# Reading a Nanobody Interface on Peptidyl-tRNA Hydrolase

## The site and the starting binder

The target was peptidyl-tRNA hydrolase, the enzyme that frees tRNA from stalled peptidyl-tRNA. The chemical problem at this site is its mixture. Hydrophobic side chains (V51, L53, L111, L113) lie beside the bases K4 and K54 and the acids E63, E101, D105 and D110, and a loop from G109 to L113 exposes backbone groups that need hydrogen-bonding partners. A binder therefore has to offer greasy surface, matching charge and well-placed polar groups within a small area.

Everything said here about structure and binding was computed, and none of it was measured at the bench.

Target sequence: MSTKQAVVVRTDLGMGTGKLAAQVAHASLSAYEDTGAKTRRAWKGEGQTKVVLKAAGESQVFELADRAGREGLPHAVIRDAGRTQLDSGTVTTLAVGPGEESTVDKVTGDLSLY

The starting binder was a nanobody, numbered sequentially along the chain shown.

Starting binder sequence: EVQLVESGGGLVQAGGSLRLSCAASGFTLSEFNVYWYRQAPGKEREWVAAIYVNGSTYYADSVKGRFTISRDNSKNTVYLQMNSLKPEDTAVYYCNVALPVRFYSGIDYWGQGTQVTVSS

Modelled complex:
Amino acid sequence: MSTKQAVVVRTDLGMGTGKLAAQVAHASLSAYEDTGAKTRRAWKGEGQTKVVLKAAGESQVFELADRAGREGLPHAVIRDAGRTQLDSGTVTTLAVGPGEESTVDKVTGDLSLY
Amino acid sequence: EVQLVESGGGLVQAGGSLRLSCAASGFTLSEFNVYWYRQAPGKEREWVAAIYVNGSTYYADSVKGRFTISRDNSKNTVYLQMNSLKPEDTAVYYCNVALPVRFYSGIDYWGQGTQVTVSS
Repeated sequence: MSTKQAVVVRTDLGMGTGKLAAQVAHASLSAYEDTGAKTRRAWKGEGQTKVVLKAAGESQVFELADRAGREGLPHAVIRDAGRTQLDSGTVTTLAVGPGEESTVDKVTGDLSLY
Repeated sequence: EVQLVESGGGLVQAGGSLRLSCAASGFTLSEFNVYWYRQAPGKEREWVAAIYVNGSTYYADSVKGRFTISRDNSKNTVYLQMNSLKPEDTAVYYCNVALPVRFYSGIDYWGQGTQVTVSS
């Protein structure tokens, strides 16, 4: 079974490329820290496959996080730490997984690549 | 040949309405997630609204309650109904289509844009 992680970014915030990259990295790591050892080994052994996807806004991020929780997937919602482009505490990204690809797709499969 | 063509832009007074169209040729629009973006002079392009293959719709906070995205599969066209227009809505509006990620495709297409100008 293939594993992947989906990292969802808000398209309504206008984040600069460097900021977006840092937020994706933070989300990916945070969700991994909540991941069981078997899944960690599988995902790392398969090359840590990731997709970066676009979300409409904060409400969709929370919808997806709730869906991830119902599917039993590790996930992390990331808030900005007060950088100049965004207010402190702004939700920026969500990582879903790593987990089985078909399960991750139940949560994020209808979104499009960033 | 694949094309997306936006239309329906123009000059309108604040409080007025416009309906933008995004007509697709060379592919079946109902198989794609469809997005509207806008770009004002000197600003980065920002997302406005989306309609997903499953019919779910989403809106940026700045347009929620005023704009409505819809799809007419018989005409292979997506619409953006814009009501209660404000000068802040002045921008070039772009239609963008992309496949759901479950298909492992980076295919997306962009239209040329249509100008919307809202005078106060």

In its modelled complex, CDR3 did much of the work. Binder A98 and L99 made backbone hydrogen bonds to target S112, P100 packed against D110, V101 sat among L53, G109 and L113, and R102 formed a salt bridge with D110. From CDR1, N33 and Y35 reached S112. From CDR2, Y52 touched Q60 and L111. Each variant below was built on the incumbent, the best design up to that point.

## The loop at D110

The first variant was Y52I + P100F, pairing a CDR2 replacement with one in the middle of CDR3. Flagging Y52I + P100F: probably looser than the incumbent, which stayed as it was. In the incumbent, Y52 hydrogen-bonded to target Q60 and packed on L111, while P100 packed on D110. The model did not settle on a placement for either new side chain. Isoleucine cannot make a side-chain hydrogen bond, which may have contributed, but the two replacements came together and neither can be blamed alone.

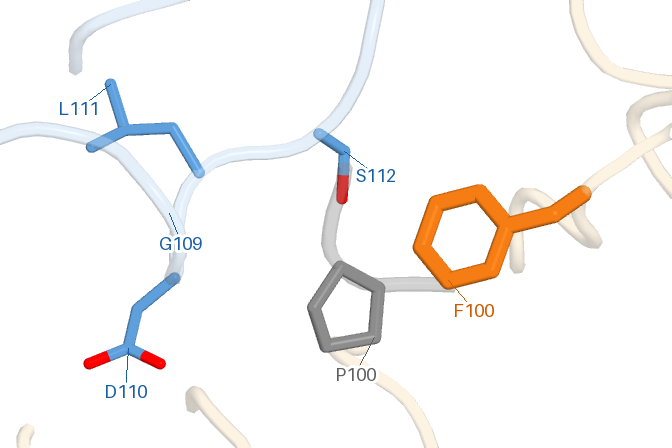
P100F, laid onto the starting design's pose, with the old side chain in gray, the new one in orange and target residues G109, D110, L111 and S112 in blue. Each close-up shows one of several predicted models, with close polar atoms joined by dashes; the text goes by what most predictions agree on, which may be fewer bonds.

Next came N33R + P100L, which joined a CDR1 replacement to another at the same proline. Status of N33R + P100L: predicted affinity diminished versus the incumbent, so neither was kept. N33 had used its side chain to hydrogen-bond to the backbone of D110 and also to S112. Arginine is much larger and carries a positive charge, so it may not have fitted where the compact amide had been. Its position was not modelled with confidence, however, and nor was that of L100, so the blame remains shared.

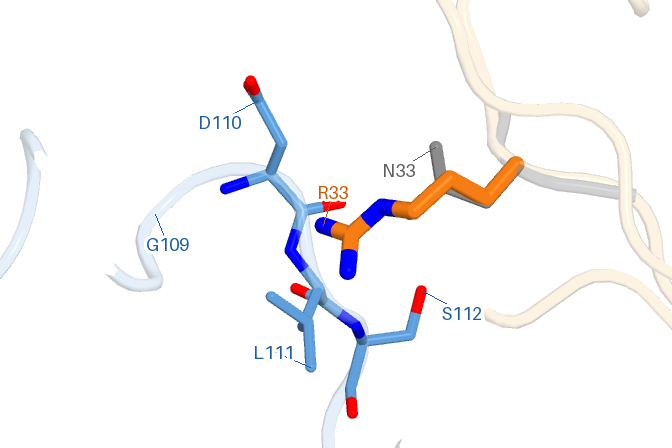
N33R, laid onto the starting design's pose, with target residues G109, D110, L111 and S112.

The third variant, P100N, changed the proline alone. If P100N were made, binding of this binder to the target would probably be compromised, and the incumbent stood. The original ring packed on D110; where the asparagine would go was unclear. Asparagine is polar and lacks the ring that stiffens proline's backbone, so a looser CDR3 is a reasonable inference, though not something the model showed directly.

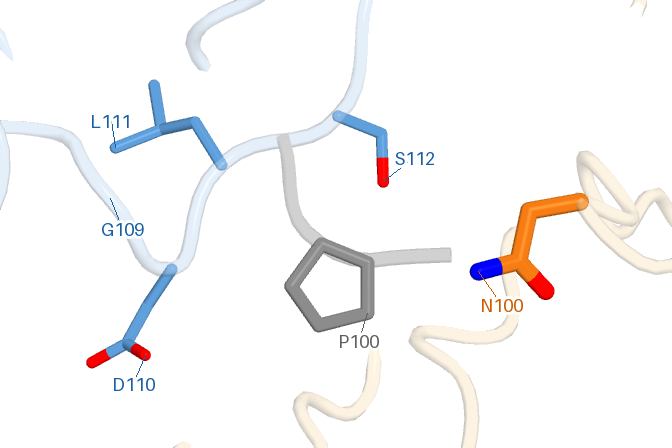
P100N, laid onto the starting design's pose, near target residues G109, D110, L111 and S112.

## CDR1 and the far end of CDR3

The next variant was Y35F in CDR1, which removes one hydroxyl group and leaves the aromatic ring. Relative to the incumbent, Y35F was predicted to bind better, and it was carried forward. Y35 had packed on K54 and S112 and hydrogen-bonded to S112. F35 kept the packing and gave up the hydrogen bond, and W47, a framework residue, also lost its packing on T11. The contact list alone would not have suggested a gain. One possible reason is that the ring mattered more here than the hydroxyl, which is costly to bury if its hydrogen bond is poor.

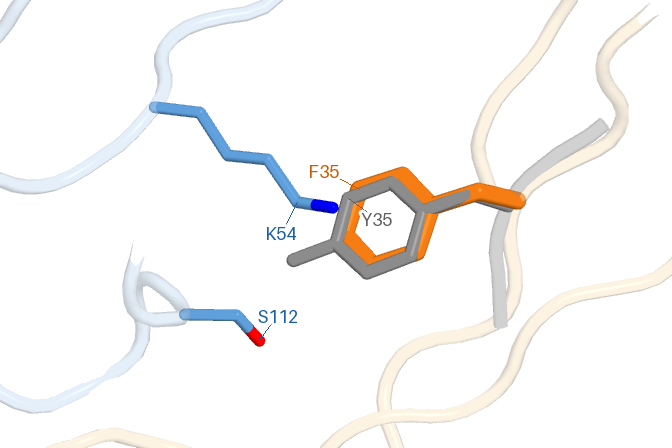
Y35F beside target residues K54 and S112.

Y104R altered the far end of CDR3, where the binder faces the acidic residues E101 and D105 on the target's helices. With Y104R, the binder was predicted to hold the target more firmly, and arginine became part of the incumbent. The tyrosine had packed on E101 and hydrogen-bonded to D105. The arginine still packed on E101 and formed salt bridges with both acids. It also came near K4, a like charge and so a likely cost. Opposite charges attract, and the two acids plausibly outweighed the single lysine.

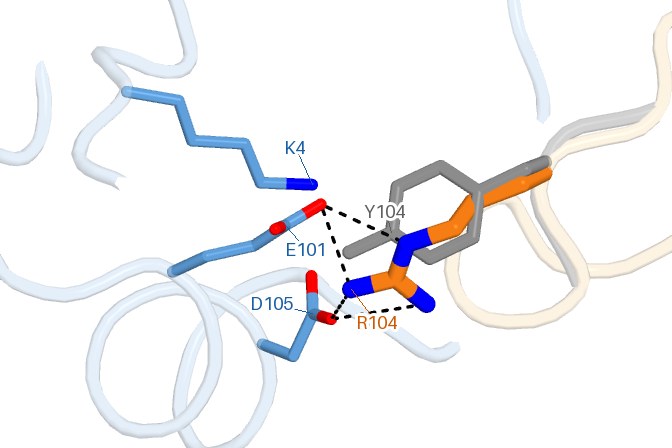
Y104R facing target residues K4, E101 and D105.

L99R put a long, charged side chain in the middle of CDR3. Flagging L99R: probably indistinguishable from the incumbent, so leucine was retained. The contact at this position was a hydrogen bond from the binder's backbone to S112, and it was present before and after. Because the side chain itself made no listed contact in either case, exchanging a greasy one for a charged one probably had little to act on.

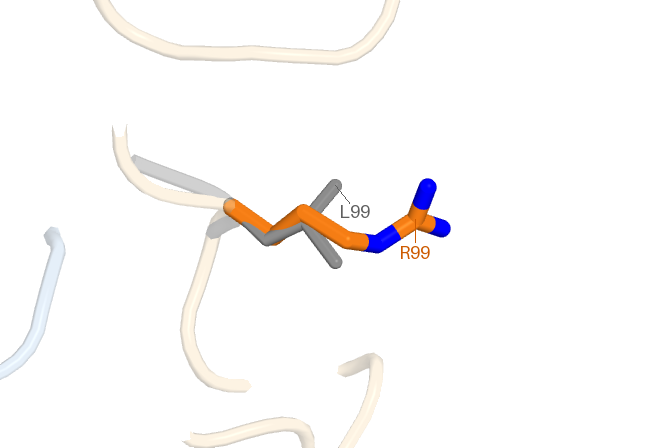
L99R in CDR3, where no target residue lies close enough to be drawn.

E31I + F103Y paired a CDR1 replacement with one in CDR3. Status of E31I + F103Y: predicted affinity improved over the incumbent, and both were carried forward. Neither position had a steady contact with the target before the change, and neither gained one. The contacts therefore do not explain the result. Nor can the gain be divided between the two, since neither was tried alone.

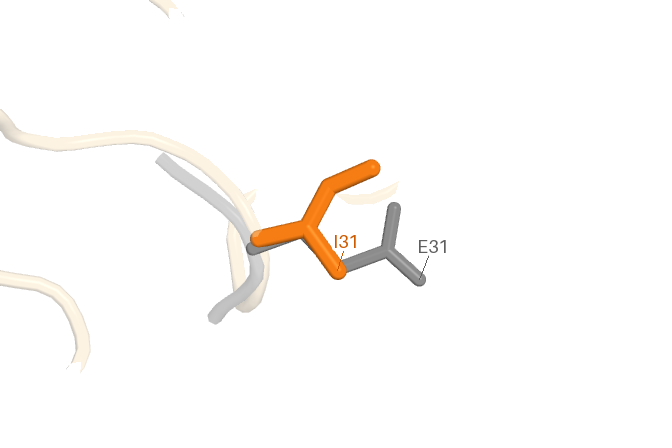
E31I in CDR1, with no target residue close enough to be drawn.

## N33 and R102, opposite G109 to S112

N33S returned to the CDR1 asparagine, this time without a partner. If N33S were made, binding of this binder to the target would probably be badly compromised, and asparagine stayed. N33 was still hydrogen-bonding through its side chain to the backbone of D110, and also to S112. Serine is polar too, but it is shorter and has a hydroxyl in place of an amide. It probably could not cover both partners, although the model left its placement uncertain.

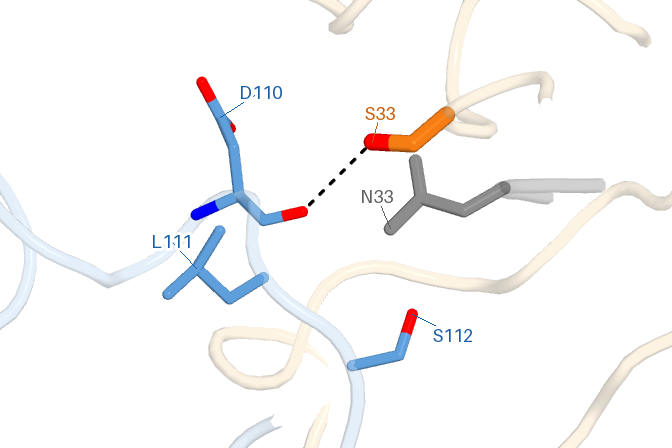
N33S near target residues D110, L111 and S112.

R102H replaced the CDR3 arginine that sits against target G109 and D110. Relative to the incumbent, R102H was predicted to bind worse, and it was dropped. Much was unchanged: H102 kept the backbone-to-backbone hydrogen bond with G109 and the packing on that glycine. What disappeared was the salt bridge with D110. Histidine is shorter than arginine and often uncharged near neutral pH, so the lost charge pairing is the likeliest reason for the decline.

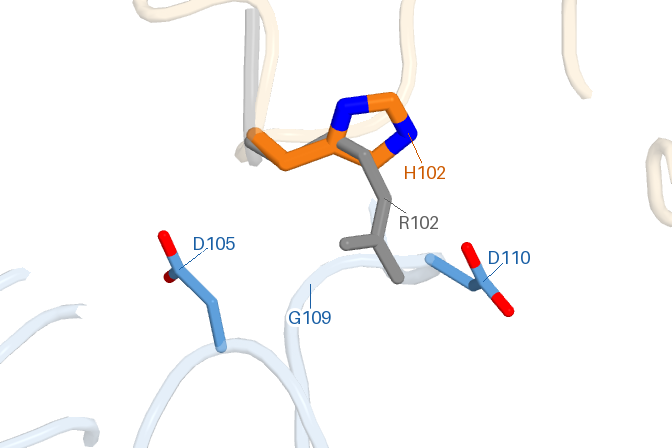
R102H near target residues D105, G109 and D110.

## The CDR3 stretch from A98 to V101

A98T added a hydroxyl and some bulk to a small CDR3 residue. With A98T, the binder was predicted to hold the target far less firmly, and alanine stayed. A98 had offered its backbone to S112. T98 still hydrogen-bonded to S112, but no longer through that backbone contact, and two neighbours suffered: N96 lost its hydrogen bond to K54, and L99 lost its backbone hydrogen bond to S112. The extra bulk probably disturbed this closely fitted stretch.

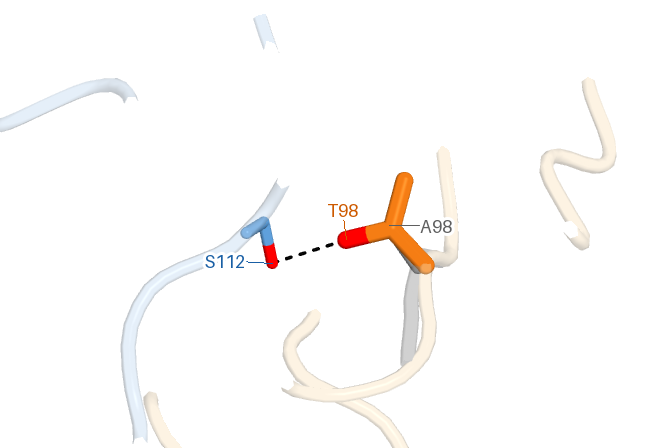
A98T beside target residue S112.

P100I replaced the proline with a branched hydrophobic residue. Flagging P100I: probably much looser than the incumbent, which was left unchanged. Proline had packed on D110, while no dependable placement emerged for the isoleucine. Isoleucine is greasy and of reasonable size, so hydrophobic character alone did not appear to be enough. As with asparagine, the missing feature may have been proline's rigid backbone.

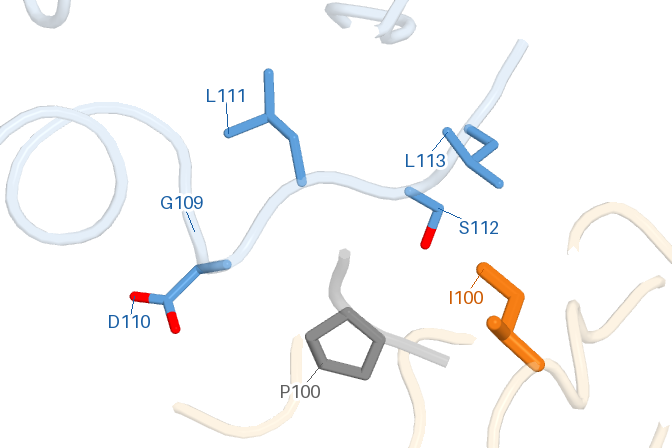
P100I, laid onto the earlier design's pose, near target residues G109, D110, L111, S112 and L113.

P100N + V101H changed two adjacent CDR3 residues. Status of P100N + V101H: predicted affinity sharply diminished versus the incumbent, so neither was kept. This time N100 was placed, and it still packed on D110. V101 had nestled among V51, L53, G109, L111 and L113, with backbone-to-backbone hydrogen bonds to G109 and L111. H101 lost its packing on V51 and L111 and the backbone bond to G109, though its side chain gained a hydrogen bond to the backbone of T108.

Elsewhere Y52 gained a hydrogen bond to Q60, but F35 no longer packed on S112, and both Y37 and N96 lost hydrogen bonds to K54. A polar ring probably suits this greasy pocket less well than valine, but the effects of the two replacements cannot be separated.

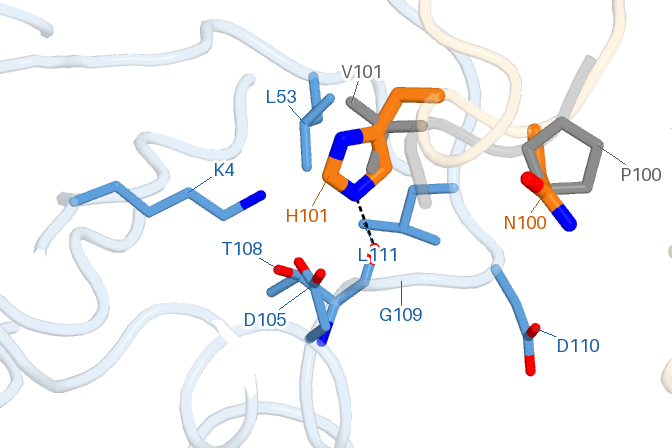
P100N + V101H among target residues K4, L53, D105, T108, G109, D110 and L111.

A98Q + P100Q placed two longer polar side chains on either side of L99. If A98Q + P100Q were made, binding of this binder to the target would probably be severely compromised, and both original residues stayed. The backbone hydrogen bond from A98 to S112 and the packing of P100 on D110 were the contacts at stake. Neither glutamine was placed reliably. Added size at 98 and lost rigidity at 100 are both plausible causes, and this variant could not tell them apart.

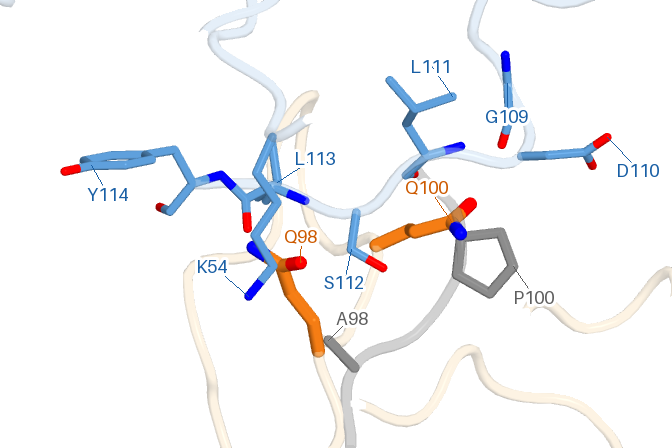
A98Q + P100Q, laid onto the earlier design's pose, near target residues K54, G109, D110, L111, S112, L113 and Y114.

## Y52 and its CDR3 neighbours

Y52F removed only the hydroxyl from the CDR2 tyrosine, the same change made earlier at position 35. Relative to the incumbent, Y52F was predicted to bind less well, and tyrosine stayed. By now the incumbent's Y52 packed on L111 without its original hydrogen bond to Q60. F52 packed on L111 and on Q60 as well, so the contacts, if anything, looked fuller. They do not explain the decline. The tyrosine hydroxyl may have had a role that this single modelled pose did not capture.

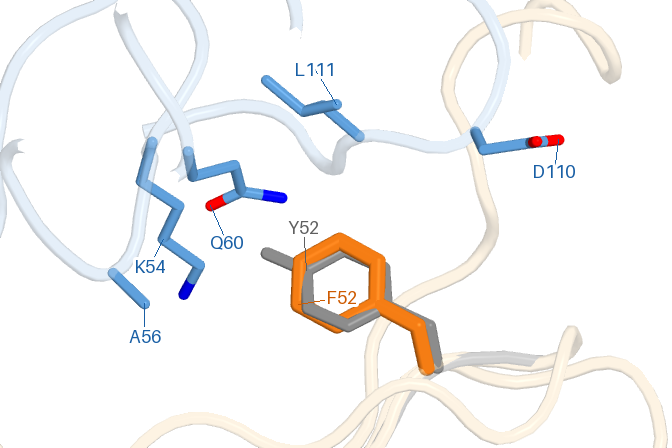
Y52F near target residues K54, A56, Q60, D110 and L111.

A98Q + G106Y combined a replacement at the small CDR3 alanine with a large aromatic residue further along the loop. With A98Q + G106Y, the binder was predicted to hold the target much less firmly, and neither was kept. Y106 packed on L113, which G106 had only grazed. Q98 packed on S112 and hydrogen-bonded to K54, but A98's backbone hydrogen bond to S112 was gone, as was N96's hydrogen bond to K54. The new contacts apparently did not repay the lost ones, though which replacement did the harm is unresolved.

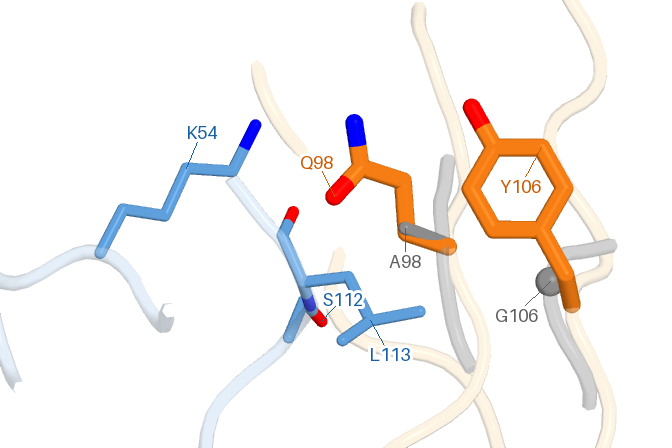
A98Q + G106Y near target residues K54, S112 and L113.

Y52R exchanged the CDR2 aromatic ring for a flexible positive charge. Flagging Y52R: probably far looser than the incumbent, which remained in place. Y52 had packed on L111; R52 made only glancing contact with Q60, D110 and L111. Despite the acid nearby, no salt bridge formed. A charged chain is a poor substitute for an aromatic ring against leucine, which probably accounts for at least part of the loss.

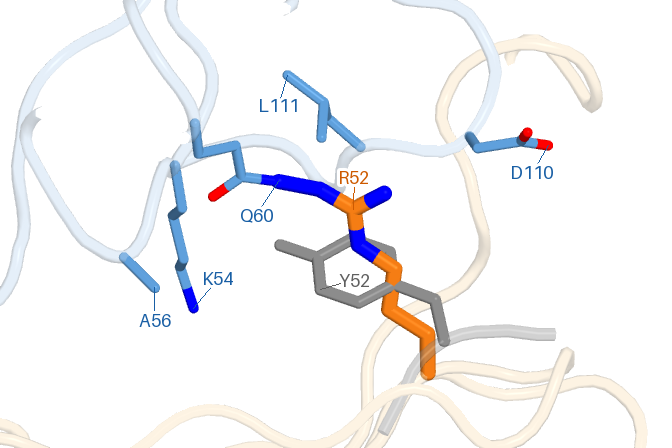
Y52R near target residues K54, A56, Q60, D110 and L111.

P100G took the proline position to the opposite extreme, with no side chain at all. Status of P100G: predicted affinity greatly diminished versus the incumbent, so proline was retained. The packing on D110 had come from a ring that glycine does not have, and the model gave no clear position for the new residue. Glycine is also the most flexible amino acid, so this result fits the inference that the loop benefits from stiffness here.

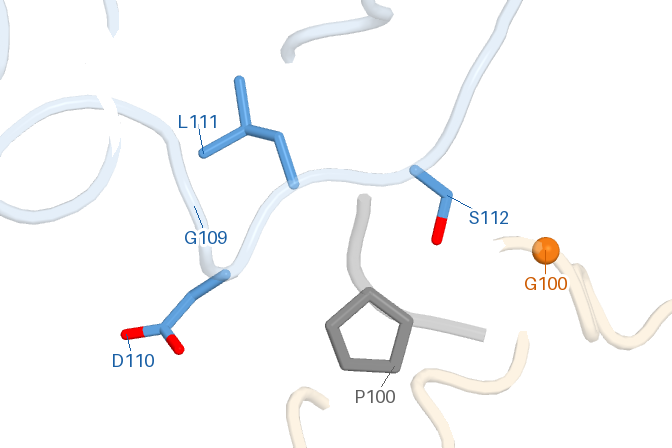
P100G, laid onto the earlier design's pose, near target residues G109, D110, L111 and S112.

P100W + R102S altered the residues on either side of V101. If P100W + R102S were made, binding of this binder to the target would probably be heavily compromised, and the incumbent held. P100 had packed on D110, and R102 had contributed a salt bridge with D110 along with packing and a backbone hydrogen bond at G109. Neither newcomer was placed with confidence. Serine is too short and uncharged to replace the salt bridge, but the bulky tryptophan arrived with it, so the cause stays open.

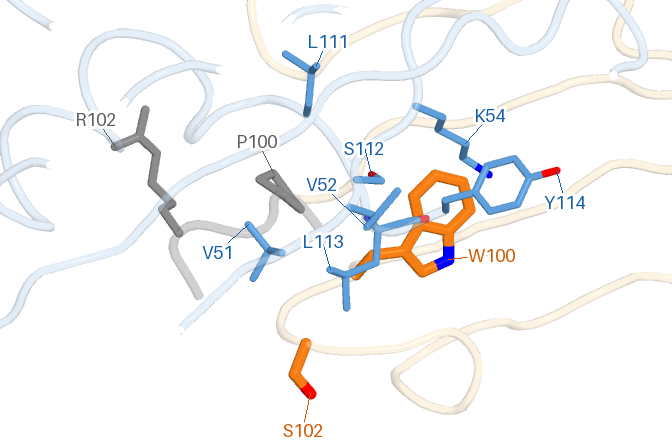
P100W + R102S, laid onto the earlier design's pose, near target residues V51, V52, K54, L111, S112, L113 and Y114.

## The acidic pair E101 and D105

R104Y put the original tyrosine back at position 104, now in the incumbent's background. Relative to the incumbent, R104Y was predicted to bind more weakly, and arginine stayed. The incumbent's R104 formed a salt bridge with E101 despite lying near K4. Y104 hydrogen-bonded to both E101 and D105 and packed on E101, so it was hardly short of contacts. The likely difference was charge: tyrosine is neutral and cannot offset the acids as arginine does. The result agreed with the earlier predicted gain from the reverse replacement.

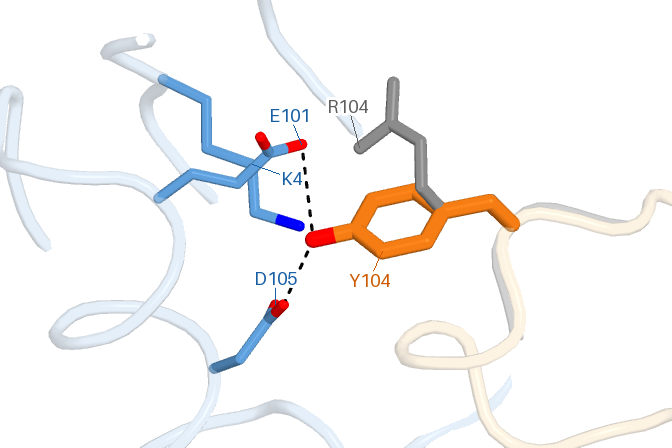
R104Y near target residues K4, E101 and D105.

The overall best design was therefore the starting nanobody carrying E31I + Y35F + F103Y + Y104R. It was predicted to bind far better than the starting design, although its modelled interface was only moderately confident.

Final binder sequence: EVQLVESGGGLVQAGGSLRLSCAASGFTLSIFNVFWYRQAPGKEREWVAAIYVNGSTYYADSVKGRFTISRDNSKNTVYLQMNSLKPEDTAVYYCNVALPVRYRSGIDYWGQGTQVTVSS

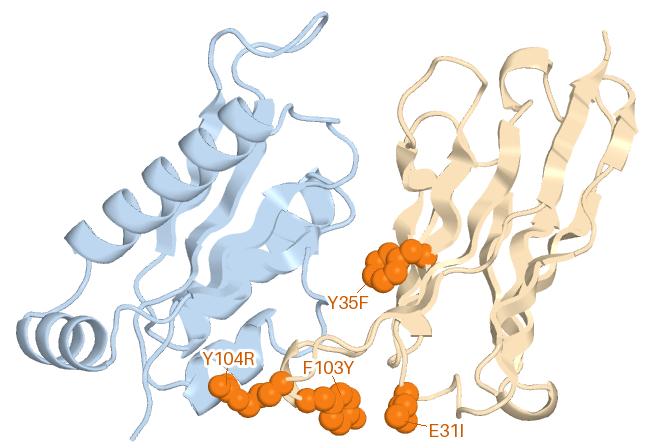
The whole final complex, with the target in pale blue, the binder in pale orange and the side chains that differ from the start as orange spheres.

## What this target wants from a binder

The predictions favor a CDR3 that fits closely along the target's G109–L113 loop. At position 100 they favor proline: asparagine, isoleucine and glycine each fared worse alone, and every pair that replaced it also lost. A stiff backbone is the explanation that best fits them all, but it remains an inference. At 98 they favor a small residue that leaves the backbone free to meet S112. Threonine alone was costly, and glutamine appeared only in losing pairs. Position 99 seems more tolerant, since leucine and arginine were predicted to perform alike while the backbone contact persisted. Valine at 101 suits the pocket formed by V51, L53, L111 and L113, although its only replacement was tested alongside another.

Charge should match the local surface. Arginine at 102 is favored opposite D110, and arginine at 104 is favored opposite E101 and D105, even with K4 close by. At 33, asparagine's side chain serves the backbone of D110 and also S112; serine was a poor stand-in, and arginine appeared only in a losing pair.

Aromatic residues need individual judgment. Phenylalanine is favored at 35, against K54 and S112, whereas tyrosine is favored at 52, near L111 and Q60, for reasons the contacts do not fully reveal. The joint predicted gain from E31I + F103Y is a further caution: residues without steady target contacts may still matter, and the predictions do not say which of the two helped.

What to avoid, on this evidence, is loosening the loop at 100, adding bulk at 98, giving up the positive charges at 102 and 104, or putting a charged chain at 52. A new contact is not a gain in itself, because several variants made one and were still predicted to bind less well.